Student: The site on this Listeria DUF2247 family protein mixes oily side chains, including leucines and a phenylalanine, with aspartates and glutamates. How does a binder cover the first kind without paying too much to strip water from the second?

The target is: MFRLLDLVAESGENDLKSYYRWRWVLVNDLLNSIMDKGYVDALLEISEFWLDLKSPVDMPFQFQGVENQLTPQEFYTEEYLSKVVLSHKNWLAAEKERVR

The starting 93-residue minibinder is: MSREEREERIAEVAGGFMDEIDEIYGLSEYPYNATANLIIARVILLPPEEGLARVRRVLYRLFVPPEHPREHRERAAVLIERAVRELDEVLRA

Predicted complex (target, then binder):
Amino acid sequence: MFRLLDLVAESGENDLKSYYRWRWVLVNDLLNSIMDKGYVDALLEISEFWLDLKSPVDMPFQFQGVENQLTPQEFYTEEYLSKVVLSHKNWLAAEKERVR
Amino acid sequence: MSREEREERIAEVAGGFMDEIDEIYGLSEYPYNATANLIIARVILLPPEEGLARVRRVLYRLFVPPEHPREHRERAAVLIERAVRELDEVLRA
Repeated sequence: MFRLLDLVAESGENDLKSYYRWRWVLVNDLLNSIMDKGYVDALLEISEFWLDLKSPVDMPFQFQGVENQLTPQEFYTEEYLSKVVLSHKNWLAAEKERVR
Repeated sequence: MSREEREERIAEVAGGFMDEIDEIYGLSEYPYNATANLIIARVILLPPEEGLARVRRVLYRLFVPPEHPREHRERAAVLIERAVRELDEVLRA
């Protein structure tokens, strides 16, 4: 549970900016933490991250088999990990401008 | 047993677990299918001991966090251990 993010969100408008800034930091840290992992472990960790954050509508991620027809063997690949990492990097760049 | 048959039995265990967890929590807040598919993926894609350990760990984190009511945590833990045992039996079959 991301209790810090929950407490910040409860504090009002200025703390919504703080919430999204902390979310940005957490996603950036996620991408760093997976750099030395195999592609299965990396994609599992990314999946768990977004589940923990309650799968927000603006997340740059689709779960395996949810709103897609990918099997585990099609989703958990080095090629798919590269696409997911690129999507998250693009999301981070855009989100950084939004939460400035 | 064929790979396809094993995967079907794994999915059946994951789905049954999610149905029972839904009775405790009302899963409108958590994607039912996303969690079930993560259980299945860990069991299919990782070595059996590692996969089962990772399934147990993630399910406790999601459904047995300390801020949930004691009654819910105890019920969820029972369901988690049953699911892990059933998955282990499928993998050993």

Tutor: That is the problem to follow as each design makes replacements in the running best binder. Every structure and effect on binding here is computed, not measured.

Student: Take E7A with L38H. Binder E7 grazes target Q73, and L38 rests on target S47. Do they undermine what the starting design does well?

Tutor: Yes, severely, in the prediction. No reliable pose emerges. A polar histidine may fit poorly where leucine sat, though the replacements aren't tested separately.

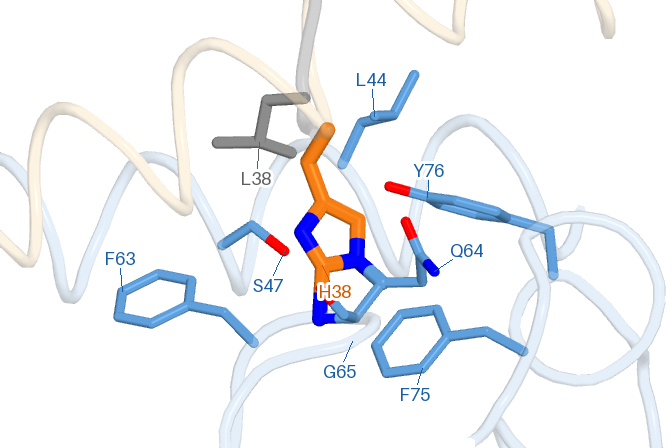
L38H near target L44, S47 and Y76, with the old side chain gray, the new one orange and target residues blue. Here and below, any dashes link polar atoms that lie close in one sampled model; a bond that most other predictions lack is treated as absent in the text.

Student: Binder R3 skims target Q73, and E29 has no steady partner. Does the R3K, E29P variant bind more tightly?

Tutor: No, predicted binding is essentially unchanged. K3 still skims target Q73 and P29 has no partner either, so both seem peripheral.

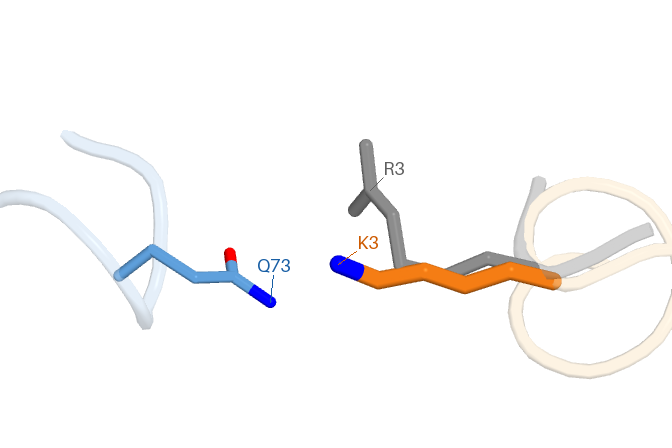
R3K beside target Q73.

Student: Is binding gained or reduced with R3Y and E67F? Binder E67 forms a salt bridge with target R3.

Tutor: Neither, by the computation. Neither ring finds a lasting contact, while binder Y30 picks up target E67. The lost bridge appears dispensable.

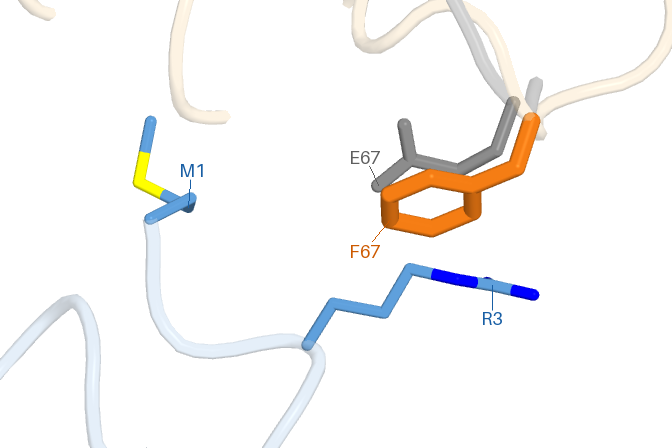
E67F with target M1 and R3.

Student: Binder P31 and T35, in the second helix, only brush target L51. Do P31Y and T35V undermine the running best?

Tutor: No, they build on it with a large predicted gain, and both are carried forward. Y31 and V35 pack against target L51, and binder Y30 reaches target E67. Better burial of that leucine is the likely reason, though the credit can't be divided.

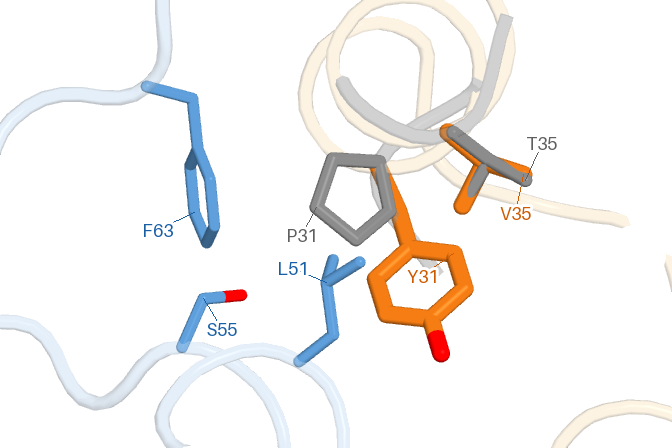
P31Y and T35V with target L51, S55 and F63.

Student: Binder R61 bridges target E48 and D52, and binder E67 lies against target R3. Is binding tighter with R61K and E67P?

Tutor: No, it is modelled as about the same. K61 keeps only the bridge to target D52, P67 hardly meets target R3, and binder L46 gains target L44. One bridge may suffice at 61.

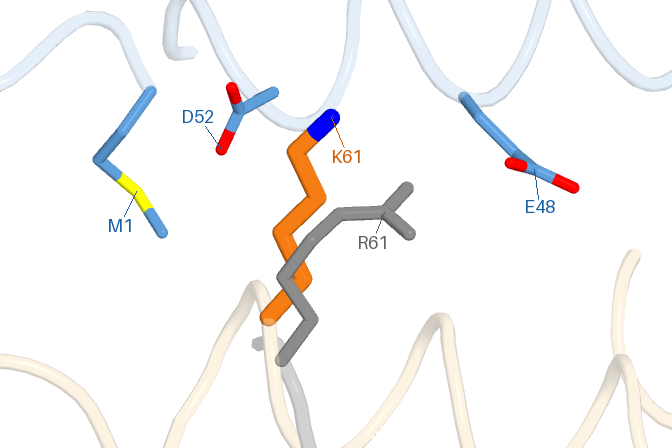
R61K with target E48 and D52.

Student: Binder Y30 covers target S55, M59, F63, V66 and E67, while A41 sits on target Y76. Is binding gained or reduced with Y30F and A41E?

Tutor: Reduced, sharply, in the model. F30 keeps the same partners. E41 touches target Q64 and hydrogen-bonds to target Y76, but binder L45 loses target P72. I suspect that squeezing a charge into alanine's space costs more than the hydrogen bond repays.

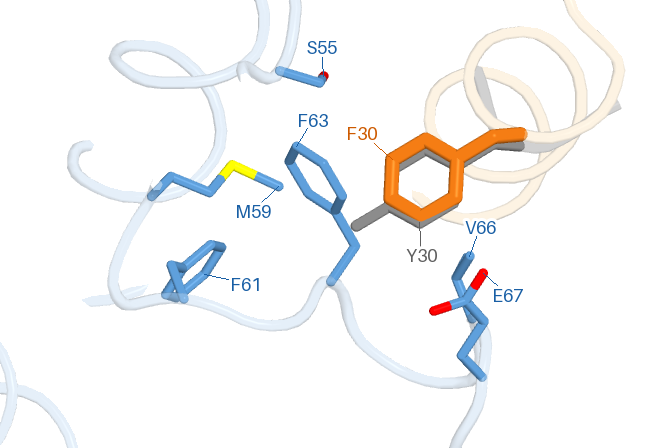
Y30F with target S55, M59, F63, V66 and E67.

Student: Do E7R and R61Y, at the residues that graze target Q73 and bridge target E48 and D52, undermine the running best?

Tutor: Yes, predicted binding falls. R7 still grazes target Q73. Y61 packs and hydrogen-bonds with target D52 but forms no salt bridge. Since lysine was tolerated, the missing positive charge is a plausible cause.

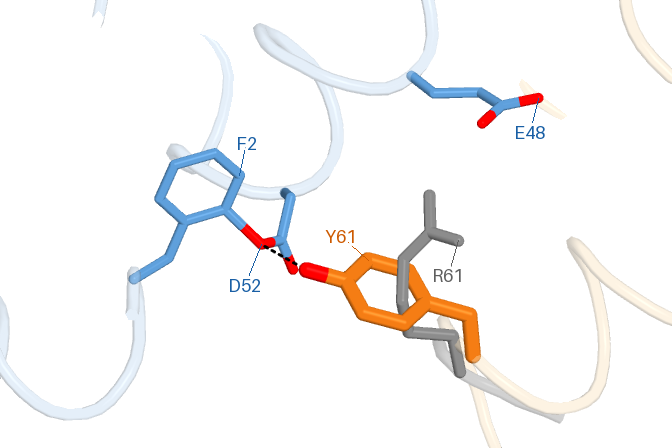
R61Y with target E48 and D52.

Student: Binder Y31 leans on target L51, and A34 on target F63. Does the Y31I, A34F variant bind more tightly?

Tutor: No, it is predicted to be far weaker, with no trustworthy pose. A phenyl ring may not fit where a methyl group met target F63, although losing the tyrosine could contribute.

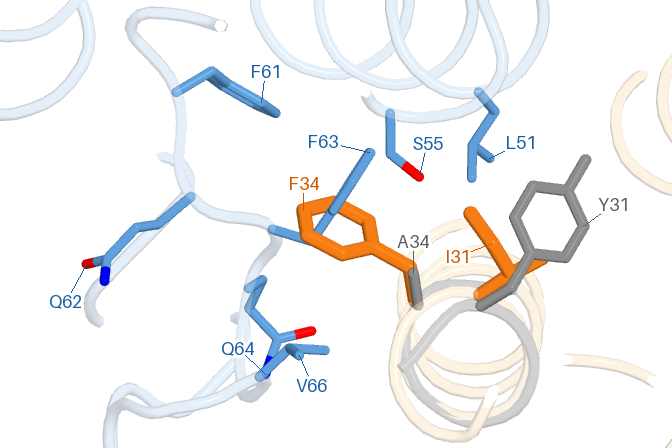
A34F and Y31I, overlaid on the earlier design's pose, with target L51 and F63.

Student: And A34G with L45F, where binder L45 nestles among target V40, P72 and Y76: is binding gained or reduced?

Tutor: Greatly reduced, the prediction says. G34 only skims target F63 and its neighbors, while F45 keeps leucine's partners. Binder Y31 and L38 add contacts, but R42 stops packing on target E48. Glycine may loosen the helix, or the bulkier ring may shift its seating.

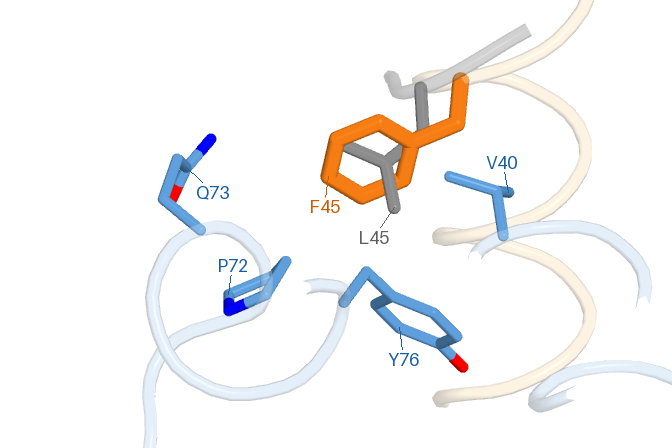
L45F with target V40, P72 and Y76.

Student: Binder Y30 has its broad patch around target F63, and loop residue P66 has no stable contact. Do Y30L and P66T undermine the running best?

Tutor: No, the design keeps pace in the model. L30 holds just target F63 and V66, and T66 stays free. The ring's wider reach seems optional.

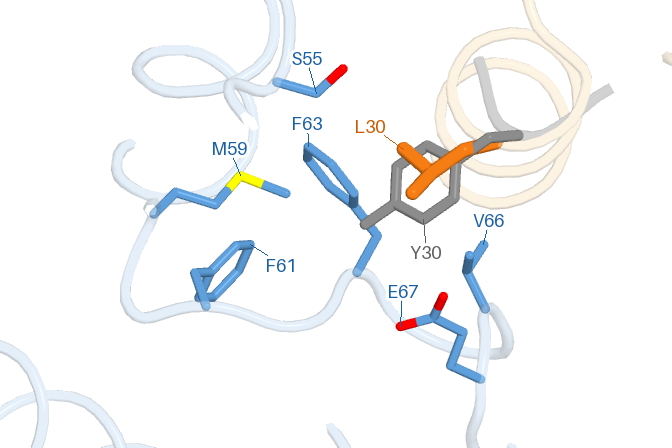
Y30L with target S55, M59, F63, V66 and E67.

Student: Binder L38 now lightly touches target L44, S47, E48, L51 and Y76, and L46 brushes target V40, D41 and L44. Is binding tighter with L38R and L46N?

Tutor: No, it is computed to be much weaker, and the pose becomes uncertain. Both put polar groups beside oily target residues. Together with the histidine design, this suggests 38 needs to stay nonpolar despite its light contacts.

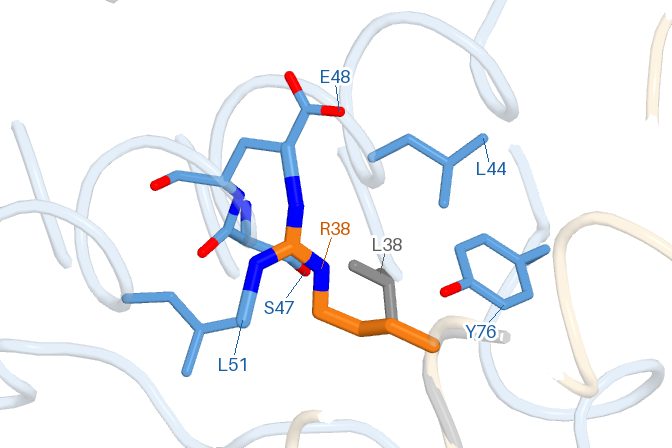
L38R with target L44, S47, E48, L51 and Y76.

Student: Is binding gained or reduced with E29P and E50K? Binder E29 lacks a partner, and E50, in the third helix, lies near target D41.

Tutor: Gained, as predicted, and both join the running best. K50 turns a like-charge encounter into a salt bridge with target D41. Binder R54 also bridges target E48, and R61 and L62 pack on target D52. P29 touches nothing steadily and made no evident difference earlier, so the charge reversal probably matters more.

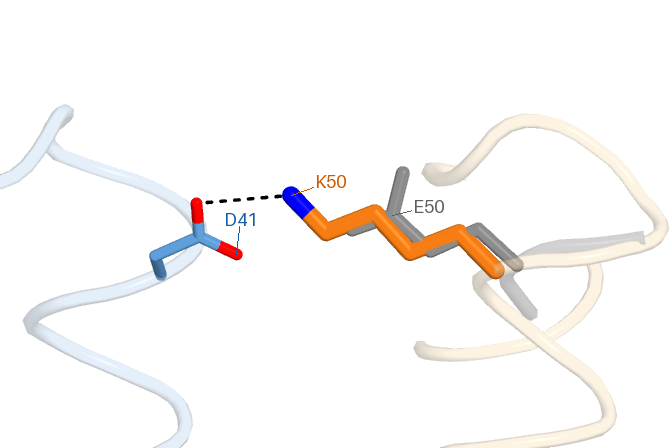
E50K beside target D41.

Student: Binder R61 still pairs with target E48 and D52, and binder E67 just reaches target R3. Do R61K and E67A undermine this running best?

Tutor: No, predicted binding holds level. K61 bridges target D52, A67 has no partner, and binder Y30 slips off target S55. Again, lysine's charge seems enough.

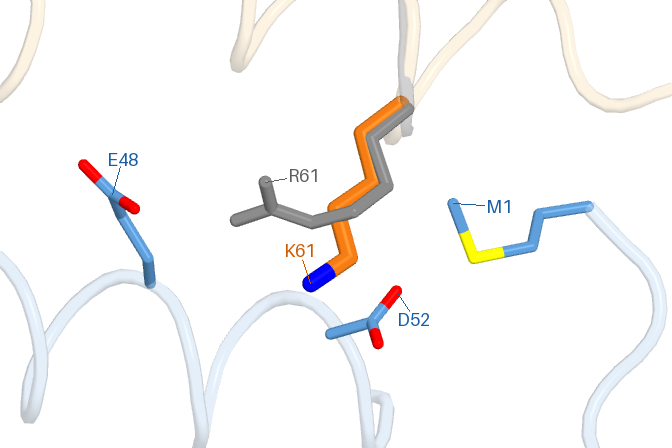
R61K with target M1, E48 and D52.

Student: Binder E7 and E67 only graze target Q73 and R3, respectively. Does the E7L, E67Q variant bind more tightly?

Tutor: No, the model shows essentially no change. L7 makes no steady contact, Q67 hydrogen-bonds to target D6, and binder L45 loses target P72. A hydrogen bond at the edge probably gains little over bonding to water.

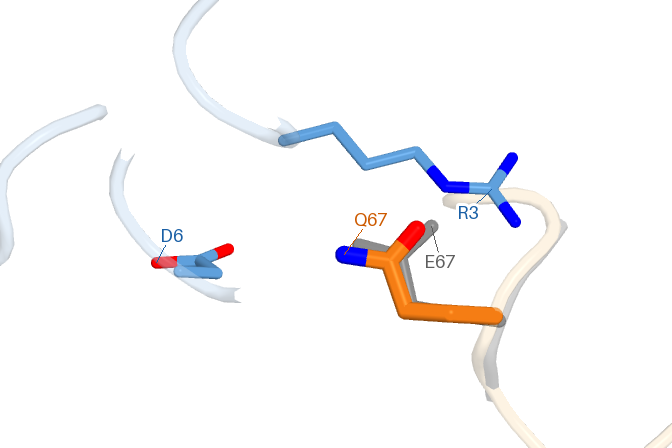
E67Q with target R3 and D6.

Student: Binder R42 packs on target L44 and E48 and bridges the latter, while V78 sits away from the interface. Is binding gained or reduced with R42A and V78E?

Tutor: Gained, in the prediction, and both are kept. A42 retains target L44 but gives up the bridge, and E78 makes no contact. Binder L38 settles on target S47, and L46 on target V40. Removing bulk may let the helix sit closer, though an indirect effect of E78 is possible.

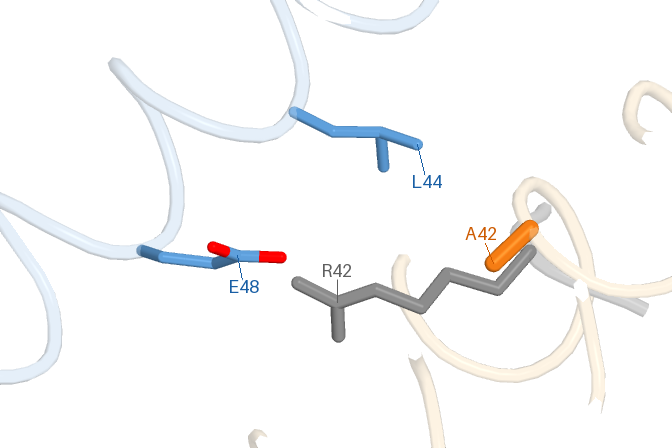
R42A with target L44 and E48.

Student: Binder Y30 spans its usual patch, while Y31 packs on target L51 and K54 and hydrogen-bonds to the leucine's backbone. Do Y30V and Y31N undermine the running best?

Tutor: No, the modelled design keeps pace. V30 touches target F63 and V66, N31 hydrogen-bonds to target S55, and binder L38 loses target S47. Neither ring appears essential here, perhaps because binder V35 remains to cover target L51.

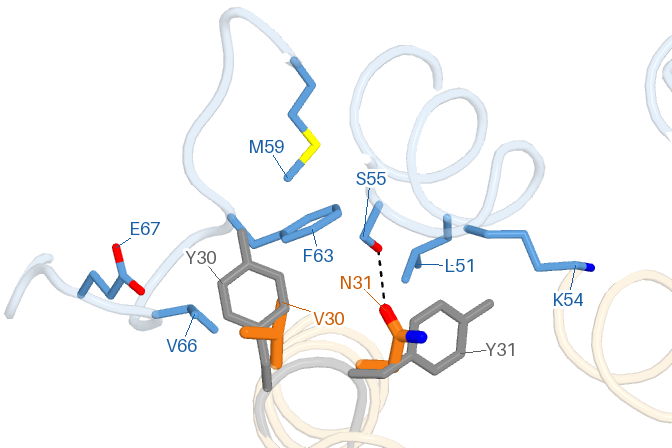
Y30V and Y31N with target L51, S55, F63 and V66.

Student: Binder A42 touches target L44, and I44 skims target Q73. Is binding tighter with A42R and I44E?

Tutor: No, predicted binding is weaker. R42 restores the bridge to target E48, and E44 has no partner. Binder L38 loses target L44 and S47, and A41 loses target P72. That fits arginine propping the surfaces apart, though I44E may share the blame.

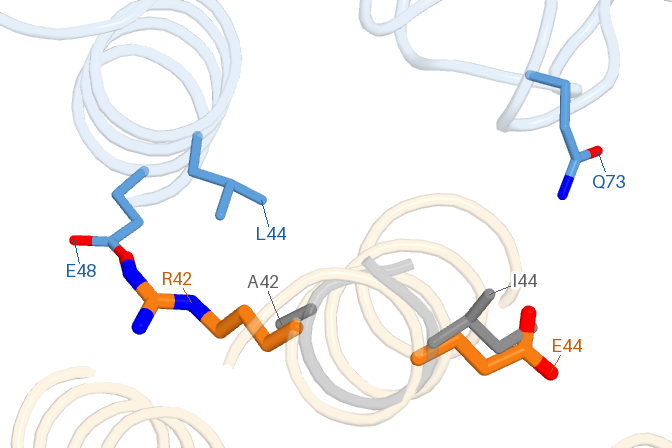
A42R and I44E with target L44, E48 and Q73.

Student: Is binding gained or reduced with Y30K and E67R? Binder Y30 lies across target F63 and its neighbors, and binder E67 brushes target M1.

Tutor: Neither, according to the model. K30 keeps only target V66, R67 bridges target E10, and binder L45 loses target V40. Both positions seem forgiving, probably because they are partly exposed.

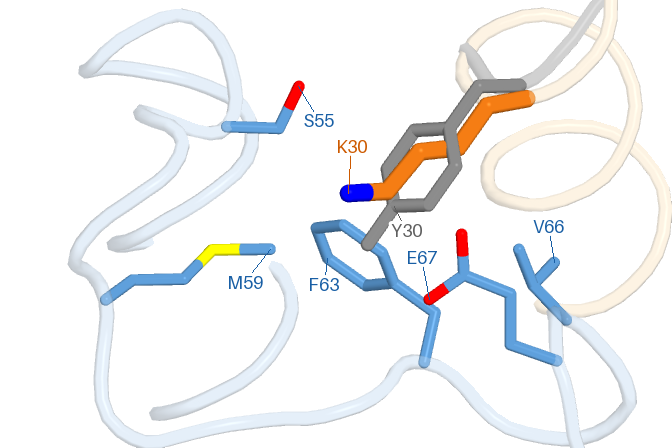
Y30K with target S55, M59, F63, V66 and E67.

Student: Which design comes out best overall?

Tutor: The one carrying E29P, P31Y, T35V, R42A, E50K and V78E. It has a confidently modelled interface and is predicted to bind far better than the start.

Its sequence is: MSREEREERIAEVAGGFMDEIDEIYGLSPYYYNAVANLIIAAVILLPPEKGLARVRRVLYRLFVPPEHPREHRERAAELIERAVRELDEVLRA

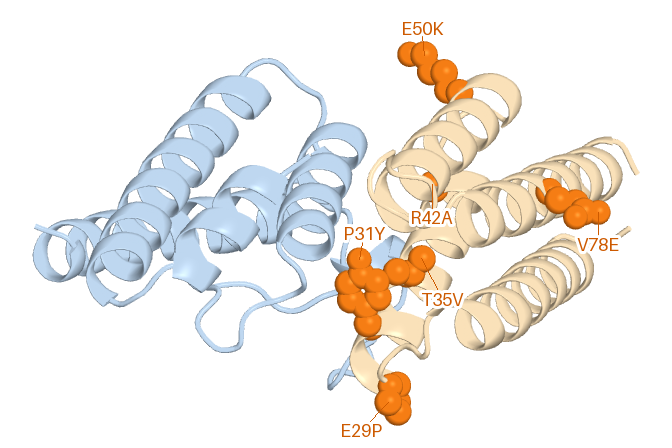
The final complex, with the target pale blue, the binder pale orange and side chains that differ from the start as orange spheres.

Student: So what does this target want from a binder?

Tutor: The predictions favor a close-fitting, largely nonpolar second helix. That means small alanines at binder 34, 41 and 42, against target F63, Y76 and L44, and leucines at 38, 45 and 46 around target L44, V40 and P72. Binder V35 and Y31 cover target L51, though asparagine can serve at 31. Binder N37 hydrogen-bonds to the backbone of target Q64 but was never varied.

On the third helix, they favor positive charge at 50, 54 and 61, facing target D41, E48 and D52, although the K50 bridge isn't a steady feature of the final model. Binder 3, 30 and 67 accept varied side chains.

Since replacements came in pairs, the cautions are inferences: avoid polar groups at 38, glycine or bulk at 34, glutamate at 41 or 50, and loss of the charge at 61. Also avoid arginine at 42, whose salt bridge seems to come at the expense of packing.